This site asks a binder to cover exposed nonpolar side chains on strands, loops and a helix while accommodating the acidic residues around them. The target is a HicB-like antitoxin domain-containing protein from Pseudomonadota, and the binder is an antibody Fv.

Target sequence: MKYLIAIDPGTDDTAFGVVVPDLPGCFSAGDTVEEAIDNAHEAAKLWLETVIDDGGTVPSASPFSALQIKDDYKGWIWAVINVDLSDYPTKQSAY

Starting design: VH: QVQLVQSGAEVKKPGASVKVSCKAFGYTFTSYLMHWVRQAPGQGLEWVGWIDPDSGYTNYAQKFQGRVTMTRDTSISTAYMELSRLRSDDTAVYYCAREGRWFNALAIWGQGTMVTVSS VL: DIQMTQSPSSVSASVGDRVTIACRASESVIFALNWYQQRPGKAPQLLIYAVSRLHSGVPSRFSGSGSGTDFTLTINSLQPEDFATYYCQQGLGRYWTFGGGTKLEIK

This is the structural model for those sequences.
Amino acid sequence: MKYLIAIDPGTDDTAFGVVVPDLPGCFSAGDTVEEAIDNAHEAAKLWLETVIDDGGTVPSASPFSALQIKDDYKGWIWAVINVDLSDYPTKQSAY
Amino acid sequence: QVQLVQSGAEVKKPGASVKVSCKAFGYTFTSYLMHWVRQAPGQGLEWVGWIDPDSGYTNYAQKFQGRVTMTRDTSISTAYMELSRLRSDDTAVYYCAREGRWFNALAIWGQGTMVTVSS
Amino acid sequence: DIQMTQSPSSVSASVGDRVTIACRASESVIFALNWYQQRPGKAPQLLIYAVSRLHSGVPSRFSGSGSGTDFTLTINSLQPEDFATYYCQQGLGRYWTFGGGTKLEIK
């Protein structure tokens, strides 16, 4: 599943912050952009796994055109993460 | 000035429900998740859940699933938390708190609402 | 759920002392570890986010460190206003948890 991420580049003295707009409350940070993206991938994976464990619906990914018009992300860096859930058990079965 | 202002103290009997309000000032209400956290007298902080004020989507701690309902009214920038089937151990201060822009921490807190459940 | 264990549950110290508070997570929380200060009768206030980042207006005598499952809050040269209860909190994924708290008292 592919999701867009928005990266706040911050300043020289701040972290890179990451928001996953289609996953409410899914954030990450890093001292480098690469670390922030890796952390976003791990945060998104856990977020989605908890939805599956709860029997919920995995959110649809929004198209970039729907997200880029938001003033909230002006001046931020856009990237894509790919979260592979194919190995994750649907009902968290021990067997 | 960014501020969260909560409704006044409540006294309830066991089995009743309580609904606490949290009015937001000084920011775009729909741009940030609103969390609820409670603290029983002399005890630690306990996360209750959050609401996305834009969509109305909610996410509750497992302990409160089935007893808590979070809602909002975007026309008055107000979030609500309702807790049903109250017990004496639900006696606590209930806080609303807004998360930060891109960090998963609670940057802005309301003043708290004391809910007392007694017979 | 990821469990957060704080130690000690309380500590007595004097103005000018250095104090370290520990927080251990039952699973890795990577970067998603935050610290709050709560003075008596007041709402909590954010102190540190993302392990080591000072929130706006927080004095530099506060610092955070750690990674994975083990984290510390350090207060250098305690001031009278620092006598409060401190909570760690993890925010990884969809479910948040707080540590049990550490009460810092005047000796």

All structures and outcomes here are predicted, not measured. H: and L: mark the binder's heavy and light chains, each numbered sequentially, and target residues have no prefix. Each trial is compared with the parent sequence, the best design so far.

## Trial 1

In H:W102M/L:F31R, the original CDR-H3 tryptophan hydrogen-bonds to D8 and lies against G17, A29 and W76, while the CDR-L1 phenylalanine contacts F27, S28 and N39. The pair is predicted to be harmless but is not kept. Methionine still covers D8 and G17, and arginine forms salt bridges with D31 and E35, possibly offsetting lost packing.

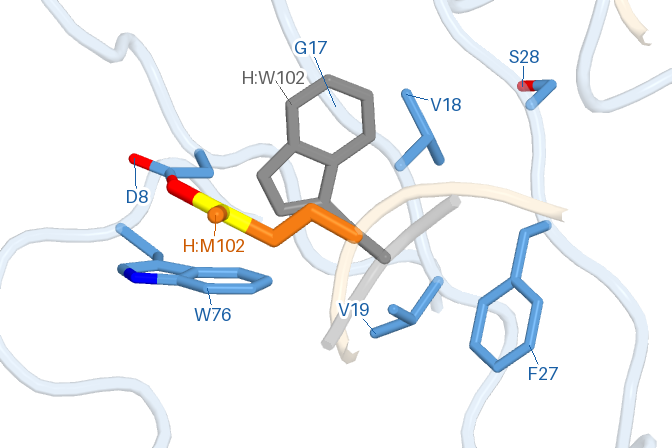
H:W102M near D8, G17 and W76, with the old side chain gray, the new one orange and target residues blue. Dashes in these pictures mark polar contacts in a single prediction; the description keeps to bonds found in a majority of the models.

## Trial 2

L:I30K/L:L92A replaces a CDR-L1 isoleucine resting on E42 and a CDR-L3 leucine covering A43 and L46. Computed binding goes down. Lysine hydrogen-bonds to N39, but alanine makes no lasting contact and H:W102 loses its bond to D8. Uncovering the helix is a plausible cause.

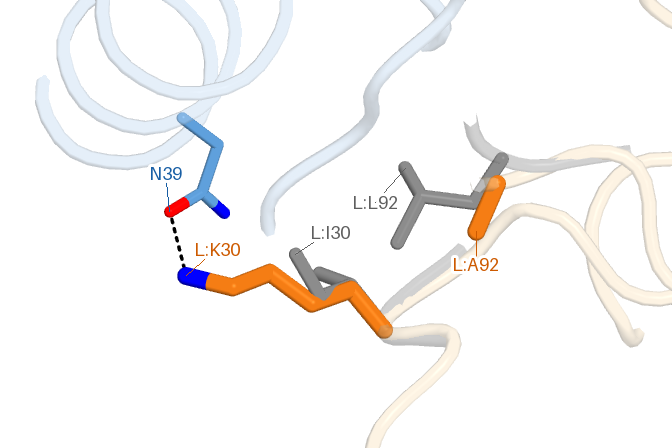
L:I30K/L:L92A near N39, with the old binder overlaid on the new pose.

## Trial 3

H:W102F/L:I30K changes the tryptophan bonded to D8 and the isoleucine against E42. The variant ranks far lower. It cannot be placed reliably on the target, so no contacts explain the drop.

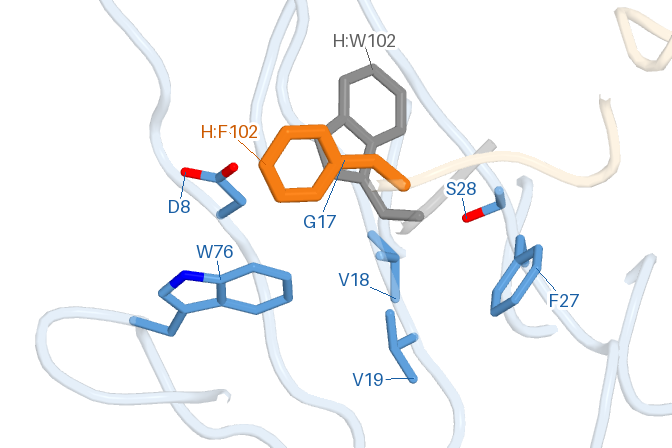
H:W102F superimposed on the earlier pose, near D8, G17 and W76.

## Trial 4

H:D52N/L:G93K alters a CDR-H2 aspartate that grazes P24 and a CDR-L3 glycine that skims G25, A43, L46 and W47. It underperforms in silico. Asparagine remains marginal, while lysine lies against L46 and T50. The added contact does not explain the loss, though the loop may need glycine's flexibility.

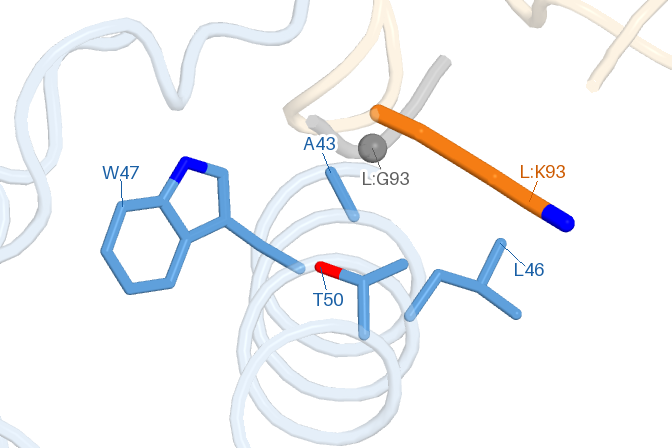
L:G93K beside A43, L46, W47 and T50.

## Trial 5

H:S31K/H:E99I replaces a CDR-H1 serine just reaching D72 and a CDR-H3 glutamate against F27. Computed binding holds roughly level, and the parent sequence stays. Both new residues only brush those partners. H:R101 loses its D72 bond and W76 packing, and H:W102 its D8 bond, suggesting that these contacts are not essential.

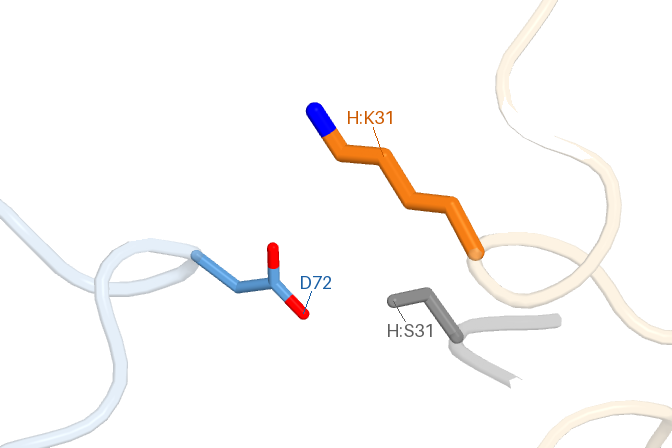
H:S31K beside D72.

## Trial 6

L:L92K/L:R94I changes the leucine on A43 and L46 and a CDR-L3 arginine that spans W47, T50 and V51, bonds to the T50 backbone and pairs with D54. It comes out behind in the prediction. Lysine gains a salt bridge to E42 but leaves A43, and isoleucine keeps the packing without the polar bonds. Either loss could contribute.

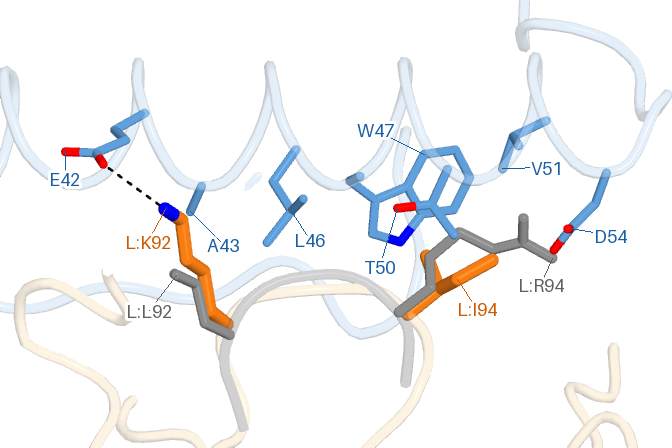
L:L92K/L:R94I along the helix from E42 to D54.

## Trial 7

L:L92V/L:Y95F shortens the same leucine and removes the hydroxyl from a CDR-L3 tyrosine that touches T50 and hydrogen-bonds to D54. The variant ranks about the same and is not carried forward. Valine retains L46 and phenylalanine retains T50, so the A43 contact and this hydrogen bond appear dispensable here.

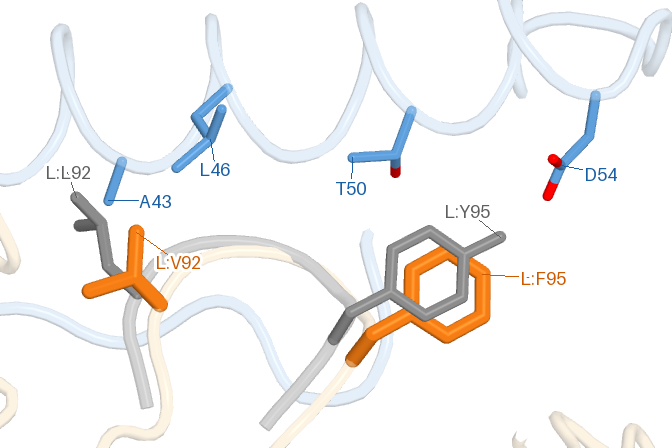
L:L92V/L:Y95F with A43, L46, T50 and D54.

## Trial 8

H:D52Y/H:R101K replaces the aspartate grazing P24 and a CDR-H3 arginine that rests on W76 and bonds to the D72 backbone. Computed binding goes up, and both mutations enter the parent sequence. Tyrosine settles against P24, while lysine keeps arginine's contacts and adds packing with D72. Aromatic rings stack well on proline, which may explain part of the gain.

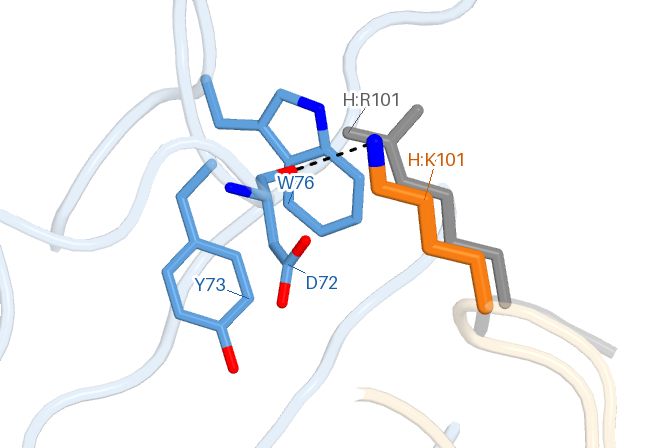
H:R101K beside D72, Y73 and W76.

## Trial 9

H:K101F/L:L92V exchanges that lysine, at D72 and W76, and the leucine on A43 and L46. The pair is predicted to be harmful. Phenylalanine contacts D72, Y73 and W76 without the backbone bond, valine touches only L46, and H:W102 loses D8. Since valine is tolerated in trial 7, phenylalanine is the likelier cause.

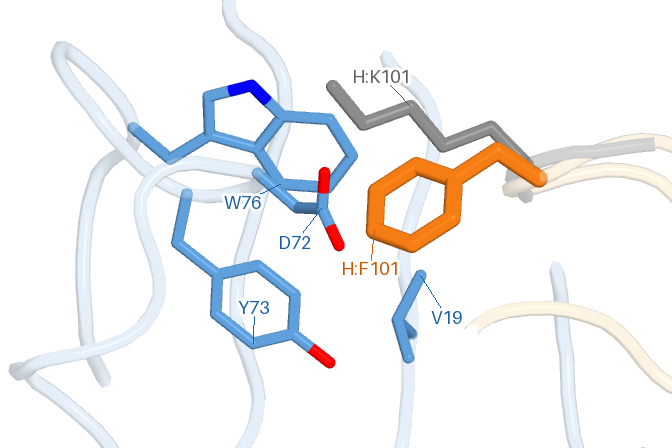
H:K101F among V19, D72, Y73 and W76.

## Trial 10

H:E99N/H:F103T changes two CDR-H3 residues, the glutamate against F27 and a phenylalanine that scarcely reaches it. The variant outperforms in silico and becomes the parent sequence. Both positions touch F27 much as before, so their contacts offer no explanation. Shedding negative charge near an acidic target, or bulk within the loop, might help.

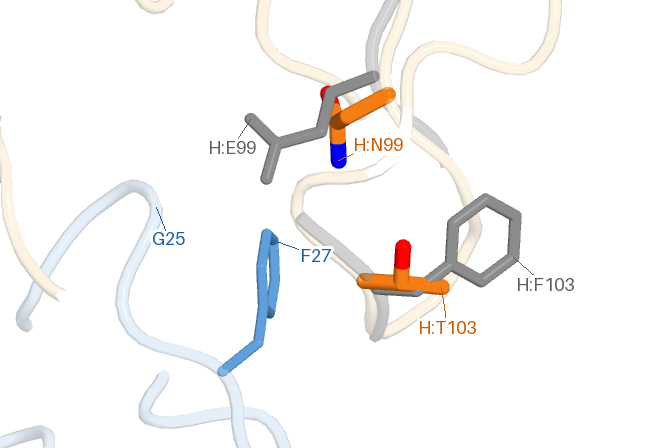
H:E99N/H:F103T near G25 and F27.

## Trial 11

H:K101R/L:R94I replaces the lysine, now resting only on W76, and the arginine engaging W47, T50, V51 and D54. It ranks lower. H:R101 adds a salt bridge to D8, but isoleucine contacts only W47 and T50. Losing V51 along with the polar bonds may outweigh the new bridge.

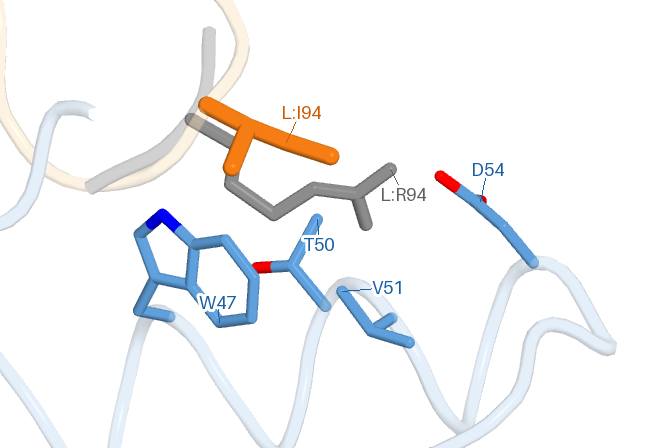
L:R94I beside W47, T50, V51 and D54.

## Trial 12

H:T103F/L:L92Y puts rings in place of the threonine brushing F27 and the leucine on A43 and L46. Computed binding goes down. The new residues keep those contacts, but packing is lost between H:L33 and G25, H:N99 and F27, and L:I30 and E42. Despite gains elsewhere, the extra bulk may unsettle the fit.

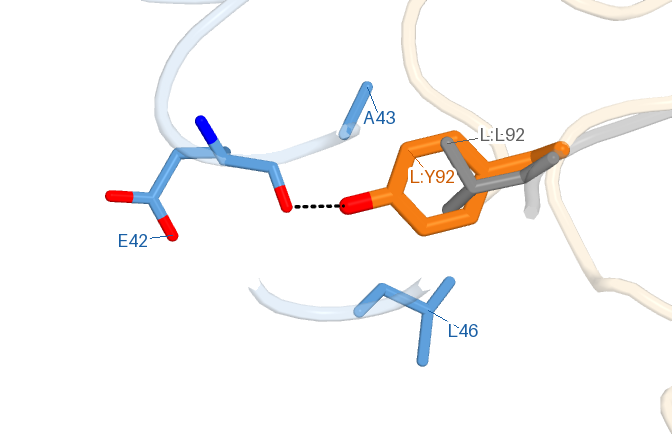
L:L92Y with E42, A43 and L46.

## Trial 13

H:W102Y/L:R94E changes the tryptophan on D8, G17, A29 and W76 and the arginine paired with D54. The variant comes out far behind in the prediction. Tyrosine retains only packing with D8 and G17, and glutamate places its negative charge beside D54. Repulsion probably compounds the lost contacts.

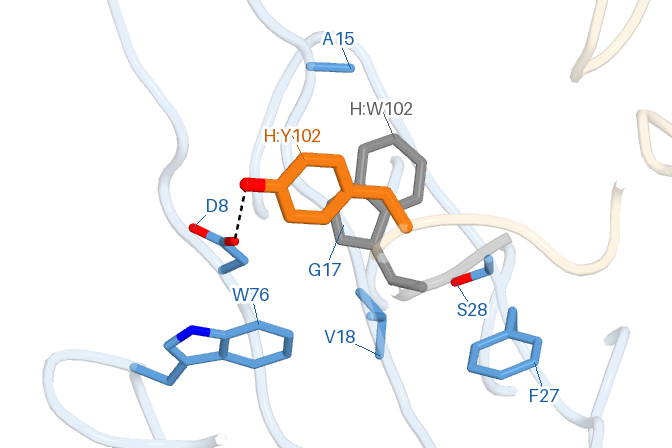
H:W102Y near D8, A15, G17 and W76.

## Trial 14

L:R94L/L:W96L replaces the arginine on W47, T50, V51 and D54 and a CDR-L3 tryptophan with no persistent target contact. The pair is predicted to be helpful and joins the parent sequence. L:L94 covers W47, T50 and V51 without polar bonds, L:L96 stays off the target, and L:F31 gains G30 and E35. Leucine may fit this patch better than beta-branched isoleucine, or L:W96L may help indirectly.

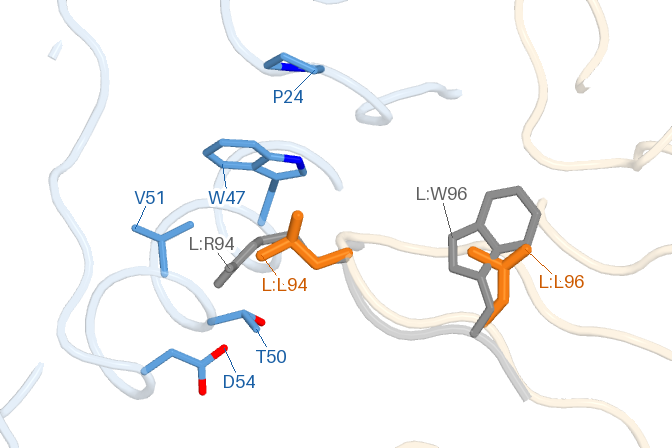
L:R94L/L:W96L with P24, W47, T50, V51 and D54.

## Trial 15

H:T103F/L:I30F enlarges the threonine near F27 and the isoleucine now against N39 and E42. Computed binding goes down sharply. The binder shifts, with H:F103 on A29 and L:F30 on N39 alone. H:K101 trades its D8 salt bridge for one with D72, while the links from H:S31 to D72 and H:D54 to K70 disappear. The rings may be too large for the earlier pose.

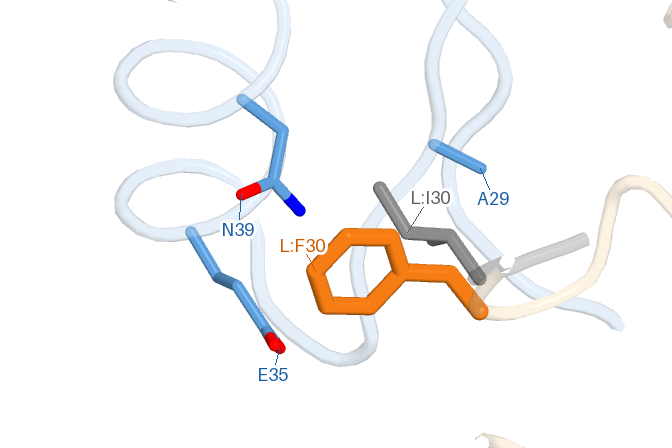
L:I30F near A29, E35 and N39, with the old binder overlaid on the new pose.

## Trial 16

H:W102Y/L:L94R replaces the tryptophan on D8, G17 and A29 and the leucine on W47, T50 and V51. It underperforms in silico. Arginine recovers its bonds to T50 and D54, but tyrosine trades A29 for W76, and H:K101 loses its D8 salt bridge. The restored bonds apparently do not compensate.

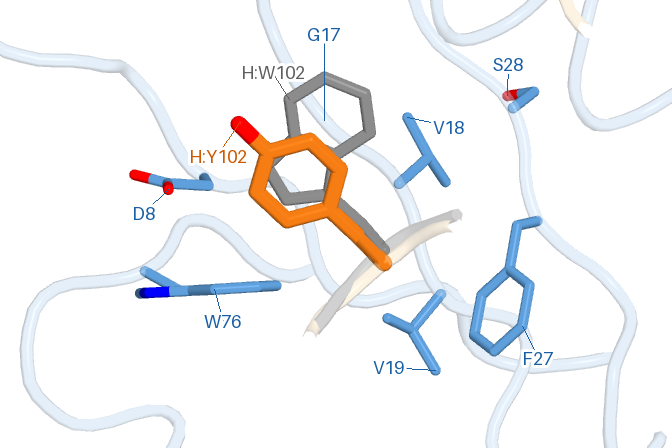
H:W102Y near D8, G17, V19 and W76.

## What the predictions favor

The best design comes from trial 14, carries H:D52Y/H:E99N/H:R101K/H:F103T/L:R94L/L:W96L, and ranks far higher than the start, with a confidently predicted interface.

Final design: VH: QVQLVQSGAEVKKPGASVKVSCKAFGYTFTSYLMHWVRQAPGQGLEWVGWIYPDSGYTNYAQKFQGRVTMTRDTSISTAYMELSRLRSDDTAVYYCARNGKWTNALAIWGQGTMVTVSS VL: DIQMTQSPSSVSASVGDRVTIACRASESVIFALNWYQQRPGKAPQLLIYAVSRLHSGVPSRFSGSGSGTDFTLTINSLQPEDFATYYCQQGLGLYLTFGGGTKLEIK

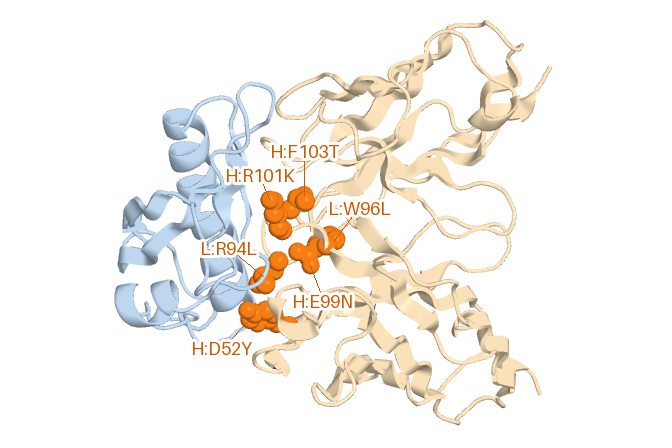
The final complex, with the target pale blue, the binder pale orange and mutated side chains as orange spheres.

Because every mutation comes paired, preferences at single positions are inferences. Along the helix, the predictions favor medium aliphatic side chains: L:I30 against N39 and E42, L:L92 on A43 and L46, and L:L94 over W47, T50 and V51. They also favor rings at H:W50 and H:Y52 against P24, and retain one at L:Y95 against T50.

Over the strands, H:N104 covers F27 and H:W102 covers D8, G17 and A29. Methionine appears tolerable in place of that tryptophan, whereas every variant with a smaller ring ranks lower. Complementary charges complete the modelled interface: H:K101 with D8, L:R53 with D31, and H:D54 with K70.

The predictions favor keeping H:N99, H:T103 and L:G93 compact and neutral. They argue against an acid facing target D54, lysine or phenylalanine in place of L:I30, and a tiny, charged or aromatic replacement for L:L92.